The starting design is a 112-residue nanobody that sits against a largely helical patch of its target, an N-acetyltransferase from Pseudomonadota.

Target sequence: MNVENDSTHHRFLARLPEGEGELIYRQIAPHTLELVHTEVDPKLRGRGVAEALAEAAIEHARTHGLHVVPTCPYVQRWLTKHPEHQDLIVARADAD

Starting nanobody: EVQLVESGGGLVQAGGSLRLSCVASGIDISGYLLAWYRQPPGNERDWVATIFEEDSSYADSVKGRFTVSRDNAKNTLYLQMNSLEPEDTATYYCWDLNDSIWGQGTLVTVSS

Structure prediction before any mutation:
């Protein structure tokens, strides 16, 4: 599944014939990306779209030397199940 | 003001069990990722466990022996520690995503 970084609108975006999924982000500090909100077209439920969006966001953070603040509940749950990414998580108060 | 207060630590022999508590005030824990960390004497703070809603994960060194849980009605996070080993000796801290506030911790000492 292809996910693009739509930096103009500050989101990771997945487009499929049946609909779209997006993960909205915000650069809240020079080295910290807040993952704010995930929204997936109901027609795409169960297709792994939200997971692909979270994976793309985490890969982006790793390749750009960023930590993440996972405000989005989906991303919080996904990261809880992925302890290999625990090192990327920072609290909002520690954003730098 | 958010505060996290850990308790339940103590001296225990290897193979024993302890249950730690972390009582939160100033925040409703039901909507946030929560974690336990520990700091062994003279060492850096290490991640132990994370919980969000019904999902949890653990560091390899504690998997199968420790269980993280919460009671939203009491605004409290728990860590059940079984089959304790001397290397589990540390000050244990709870942590929340929103404020990065660390309490004073609760000391667990596991003797041989």
């Amino acid at each position: 599944m292809n996910v693009e970084n739509d930096s103009t609108h500050h989101r990771f975006l997945a487009r499929l014939p049946e609909g779209e999924g997006e993960l909205i982000y915000r650069q809240i500090a020079p080295h910290t990306l807040e993952l704010v909100h995930t929204e997936v077209d109901p027609k795409l439920r169960g297709r792994g779209v939200a997971e692909a969006l979270a994976e793309a966001a985490i890969e982006h953070a790793r390749t750009h030397g960023l930590h993440v603040v996972p405000t989005c509940p989906y991303v919080q749950r996904w990261l809880t199940k992925h302890p290999e990414h625990q090192d990327l998580i920072v609290a909002r108060a520690d954003a730098d | 003001e958010v505060q996290l207060v850990e308790s339940g630590g103590g001296l225990v022999q290897a193979g024993g069990s302890l249950r730690l508590s972390c009582v939160a005030s100033g925040i409703d824990i039901s909507g946030y990722l929560l974690a336990w960390y520990r700091q062994p004497p003279g060492n850096e703070r290490d991640w132990v466990a994370t919980i969000f809603e019904e999902d949890s994960s653990y560091a390899d060194s504690v998997k199968g022996r420790f269980t993280v849980s919460r009671d939203n009605a009491k605004n409290t996070l728990y860590l059940q520690m079984n089959s304790l080993e001397p290397e589990d000796t540390a000050t244990y801290y709870c942590w929340d995503l929103n404020d990065s506030i660390w309490g004073q911790g609760t000391l667990v000492t596991v003797s041989s």

Every structure and binding outcome here is computed, not measured.

The nanobody's CDR2 loop supplies much of the interface. F52 lies across target P73, Q76, R77 and T80, E53 forms a salt bridge with target R77, and T50 and S57 add hydrogen bonds. Nearby, L33 in CDR1 meets target Q76, framework W47 rests on target P83 and Q86, and CDR3 reaches target P70, Q76, A91 and D94. Each round mutates the best nanobody so far, called the parent. Residues belong to the nanobody unless marked as the target's.

## Round 1: Positions 33, 52 and 96

What happens with L to I at position 33, F to W at position 52 and D to Q at position 96?

Prediction: Binding is greatly reduced. L33 and F52 both touch target Q76 in the parent, while D96 only grazes target A91. The model cannot place the variant reliably. Tryptophan may be too bulky, but no mutation is tested alone.

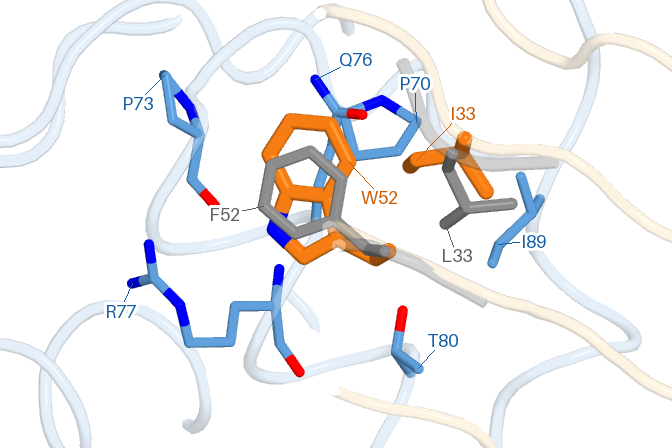
F to W at 52 and L to I at 33, overlaid on the parent's pose, with old side chains gray, new ones orange and target residues, including Q76 and T80, blue. Dashes in these pictures mark polar contacts in a single prediction; some don't hold up in repeat predictions, and the text doesn't count them.

## Round 2: Position 57

How does S to D at position 57 fare?

Prediction: The nanobody is far less likely to bind, by the model. S57 hydrogen-bonds to the backbone of target T80, and with aspartate no dependable pose emerges. A likely reason is that a charged carboxylate cannot donate a hydrogen bond as serine's hydroxyl can.

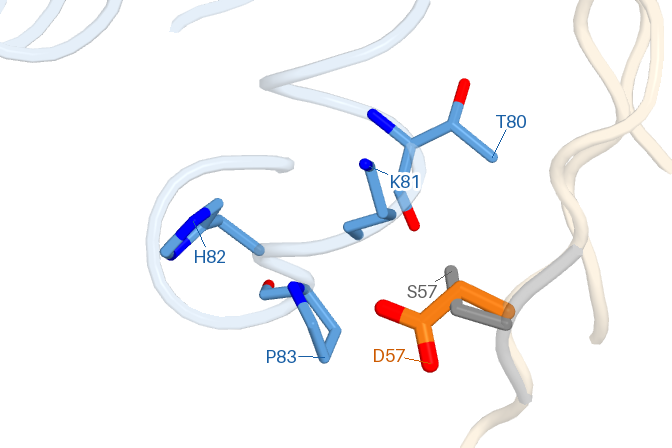
S to D at 57, overlaid on the parent's pose near target T80 and P83.

## Round 3: Positions 33 and 55

What about L to M at position 33 with D to E at position 55?

Prediction: Binding is greatly improved, and this becomes the parent. M33 keeps the backbone hydrogen bond to target Q76 and also reaches target T80 and I89. E55 still touches target K81 but trades target R77 for T80. Elsewhere, W95 meets target I89, and L97 gains a backbone hydrogen bond with target R92. Longer, flexible side chains may fit better, though either mutation could be responsible.

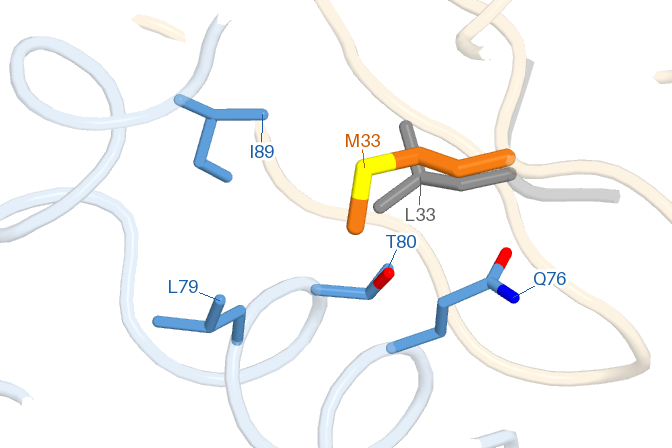
L to M at 33, beside target Q76, T80 and I89.

## Round 4: Position 50

What does T to L at position 50 do?

Prediction: It is expected to strengthen binding, and it is carried forward. Leucine stays against target T80 but gives up threonine's hydrogen bond to target Q86. M33 and F52 also lose target T80, and S100 loses its bond to target D94. These losses do not explain the gain; perhaps leucine's particular nonpolar shape suits the site.

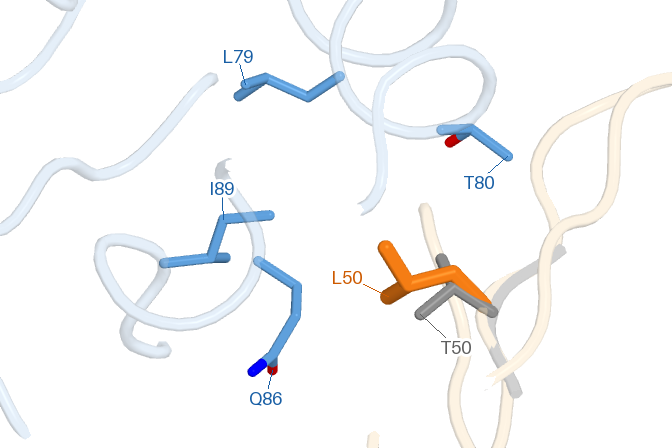
T to L at 50, among target L79, T80, Q86 and I89.

## Round 5: Positions 50 and 100

What follows from L to I at position 50 and S to N at position 100?

Prediction: The result is a large predicted loss. L50 leans on target T80 in the parent, and S100 just brushes target A91 and D94. The variant's placement is uncertain, so contacts cannot show which mutation is responsible.

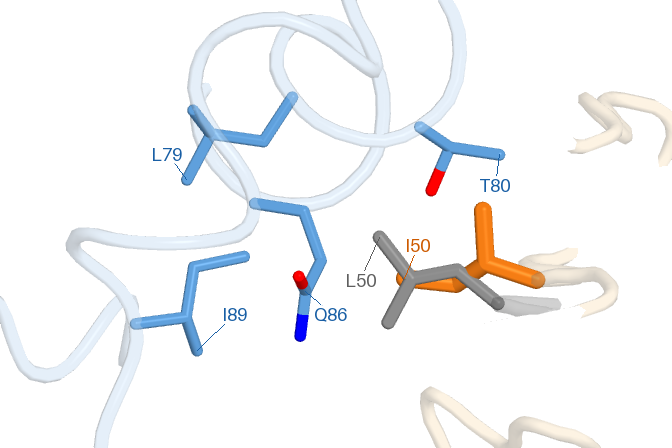
L to I at 50, near target T80 and Q86.

## Round 6: Positions 50 and 57

How do L to N at position 50 and S to T at position 57 fare together?

Prediction: Modelled binding is sharply reduced. N50 leaves target T80 and hydrogen-bonds to target Q86. T57 touches target T80 and P83 without serine's hydrogen bond, and W95 loses target I89. The new polar contact apparently cannot offset these losses.

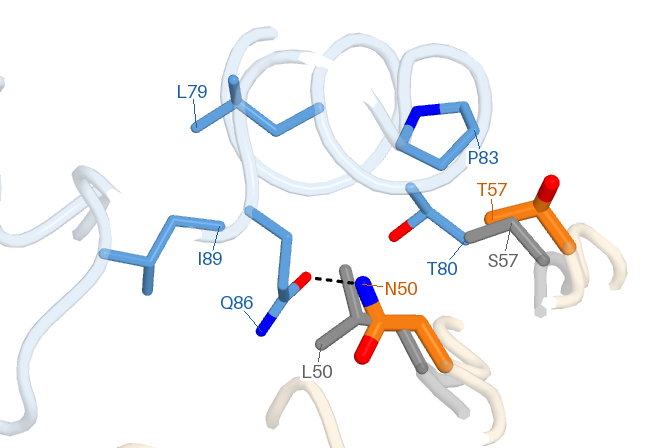
L to N at 50 and S to T at 57, with target T80, P83 and Q86.

## Round 7: Positions 51 and 52

What is the effect of I to R at position 51 plus F to I at position 52?

Prediction: The pair is expected to weaken binding severely. I51 hardly meets the target, whereas F52 covers target P73, Q76 and R77. No reliable complex is found. Losing the ring may matter, or arginine may disturb the loop.

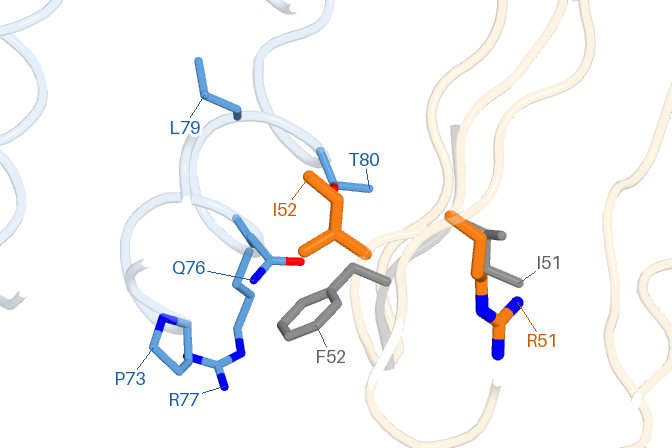
I to R at 51 and F to I at 52, overlaid on the parent's pose by target P73, Q76 and R77.

## Round 8: Positions 52 and 97

Where do F to T at position 52 and L to V at position 97 lead?

Prediction: Binding becomes much less likely, by the model. Both original residues sit on target Q76, and L97 also contacts target P70 and R92. The shorter replacements may leave gaps, though the pose is too uncertain to confirm this.

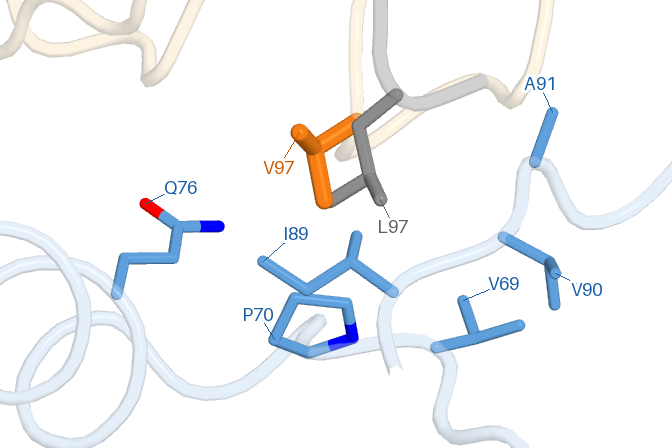
L to V at 97, near target P70, Q76 and I89.

## Round 9: Position 57

What does S to V at position 57 change?

Prediction: It brings a large predicted loss. Valine has no hydroxyl to bond with the backbone of target T80, and the model finds no convincing pose. Alongside the aspartate and threonine variants, this suggests a need for a small, unbranched hydrogen-bond donor.

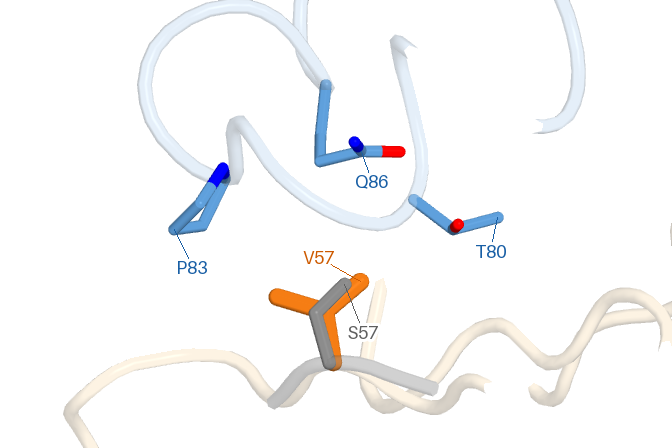
S to V at 57, beside target T80, P83 and Q86.

## Round 10: Positions 33 and 95

How about M to H at position 33 and W to D at position 95?

Prediction: Computed binding is greatly reduced. M33 and W95 both rest on target I89, and W95 also covers target A91. The variant has no trustworthy placement. Polar replacements plausibly suit this nonpolar patch poorly, but their effects cannot be separated.

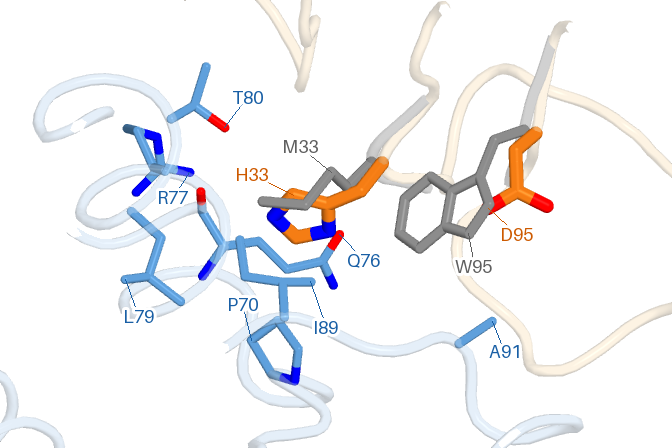
M to H at 33 and W to D at 95, overlaid on the parent's pose near target Q76, I89 and A91.

## Round 11: Position 53

What comes of E to G at position 53?

Prediction: The nanobody is less likely to bind, by the model. Glycine loses the salt bridge to target R77 and makes no lasting contact. S100 regains its hydrogen bond to target D94, which seems insufficient compensation.

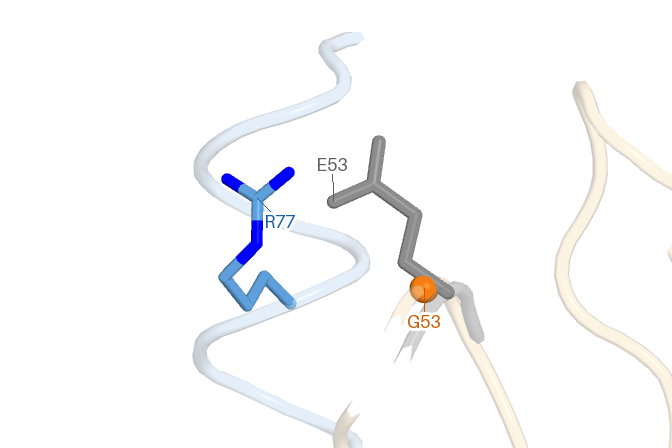
E to G at 53, with target R77.

## Round 12: Positions 32, 95 and 99

What happens with Y to N at position 32, W to L at position 95 and D to V at position 99?

Prediction: The trio gives a predicted gain and becomes the parent. Position 32 loses a faint touch on target Q76, and position 99 has no steady contact before or after. L95 keeps target A91 but releases target I89, while L97 now touches both and leaves target P70. F52 regains target T80, and M33 loses target I89 and its hydrogen bond to target Q76. The smaller L95 may let CDR3 settle differently, but no single mutation can take the credit.

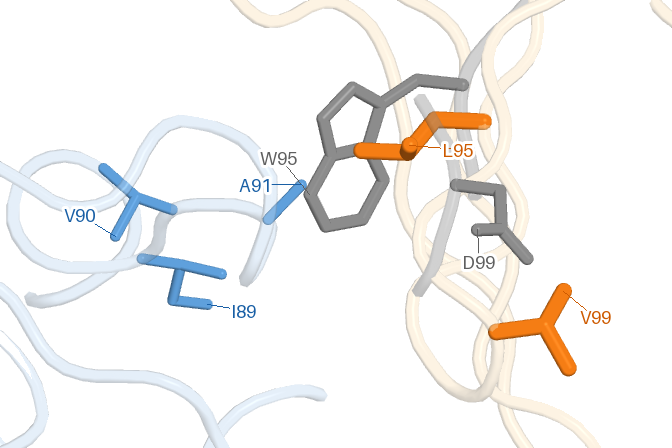
W to L at 95 and D to V at 99, with target I89, V90 and A91.

## Round 13: Positions 50 and 95

How does the nanobody respond to L to Y at position 50 and L to P at position 95?

Prediction: Expected binding is greatly reduced. Y50 shifts from target T80 to target Q86 and I89, and P95 loses target A91. CDR3 gains backbone hydrogen bonds with target R92, but L97 leaves target I89, and N98 and S100 lose their bonds to target Q76 and A93. Tyrosine's bulk or proline's rigid backbone could drive this rearrangement.

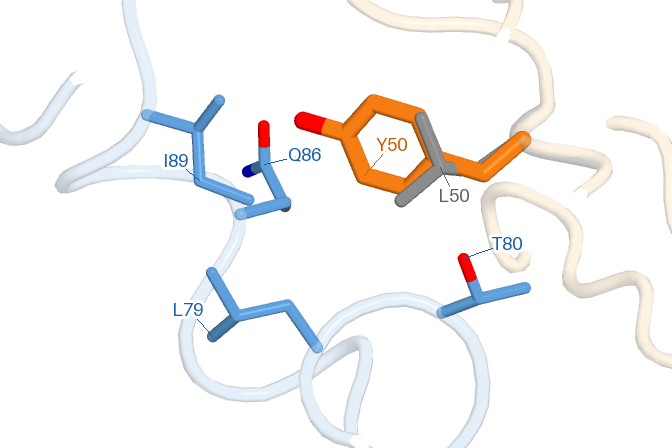
L to Y at 50, among target T80, Q86 and I89.

## Round 14: Positions 50 and 98

What do L to I at position 50 and N to Q at position 98 do?

Prediction: They are expected to weaken binding. I50 keeps target T80 and adds target Q86, while Q98 preserves the hydrogen bond to target Q76. The contacts leave this loss unexplained.

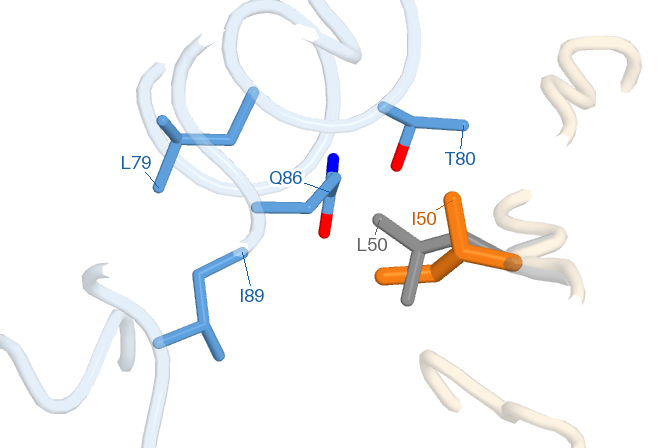
L to I at 50, beside target L79, T80 and Q86.

## Round 15: Positions 50 and 57

What about L to Y at position 50 with S to K at position 57?

Prediction: The model makes binding far less likely. L50 and S57 both engage target T80 in the parent, and the variant cannot be positioned with confidence. Either larger side chain could crowd this part of the helix.

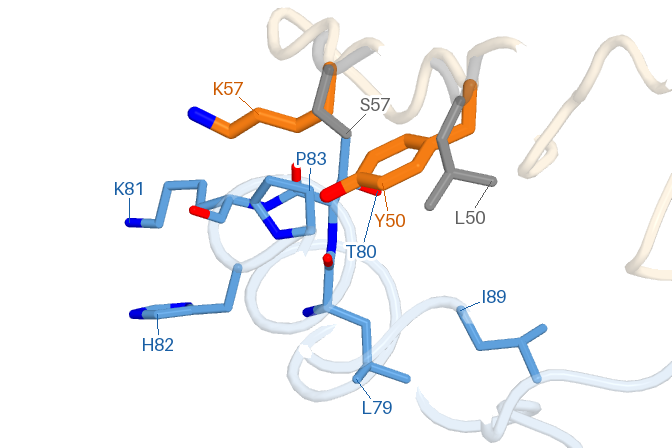
L to Y at 50 and S to K at 57, overlaid on the parent's pose near target T80 and P83.

## Round 16: Position 53

How does E to K at position 53 fare?

Prediction: The predicted loss is large. The salt bridge partner of target R77 becomes positive, and no credible pose remains. Charge repulsion would explain why lysine costs more than glycine does in round 11, although the parents differ.

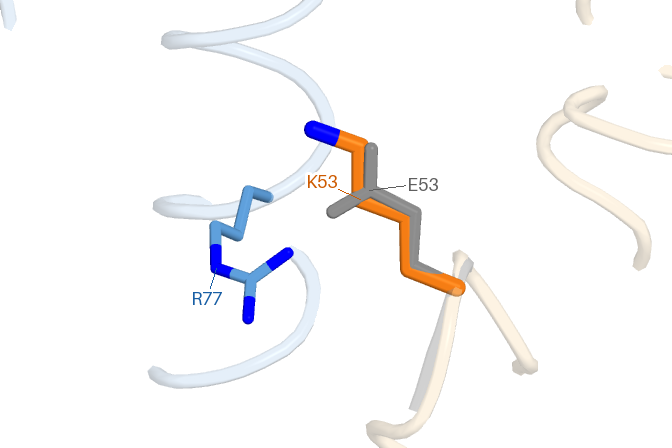
E to K at 53, overlaid on the parent's pose by target R77.

## Round 17: Positions 52, 53 and 100

What results from F to L at position 52, E to Q at position 53 and S to F at position 100?

Prediction: Modelled binding is severely reduced. The mutations remove the ring on the target helix, the charge facing target R77 and the hydroxyl bonded to the backbone of target A93. With the new pose uncertain, any of these could be responsible.

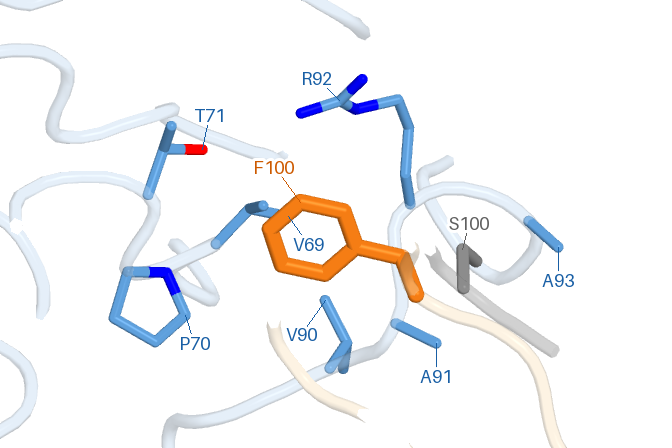
S to F at 100, near target A91, R92 and A93.

## What this target wants

The best design is the round 12 nanobody, with predicted binding greatly improved over the start. It carries N32, M33, L50, E55, L95 and V99, and its interface is modelled with confidence.

Final nanobody: EVQLVESGGGLVQAGGSLRLSCVASGIDISGNMLAWYRQPPGNERDWVALIFEEESSYADSVKGRFTVSRDNAKNTLYLQMNSLEPEDTATYYCLDLNVSIWGQGTLVTVSS

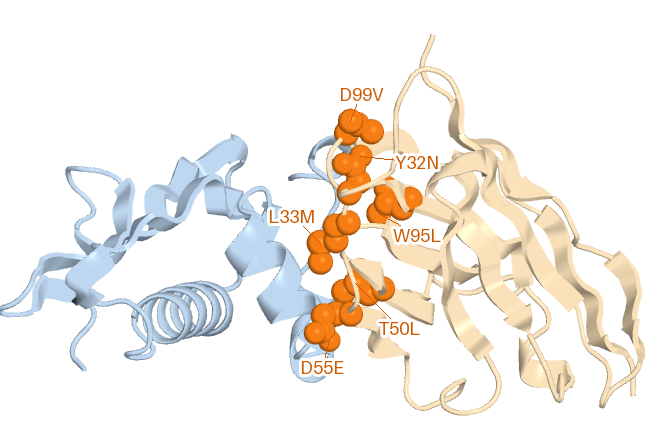
The whole final complex, with the target pale blue, the nanobody pale orange and side chains that differ from the start as orange spheres.

The clearest lessons come from single mutations in CDR2. The predictions favor leucine over threonine at 50, against target T80; a negative charge at 53, facing target R77; and serine at 57, bonded to the backbone of target T80. They also appear to favor phenylalanine at 52, although its replacements always come with other mutations.

Around that core, the favored design puts nonpolar side chains on the target: M33 on target Q76, W47 on target P83 and Q86, and L95 and L97 over the target's I89 and A91 patch. E55 lies along target T80 and K81, while N98, S100 and W102 hydrogen-bond to target Q76, A93 and D94, respectively.

The predictions argue against removing or reversing the charge at 53, and against charged or branched residues at 57. More tentatively, since the evidence comes from combined mutations, they disfavor isoleucine, asparagine or tyrosine at 50, and aspartate or proline at 95.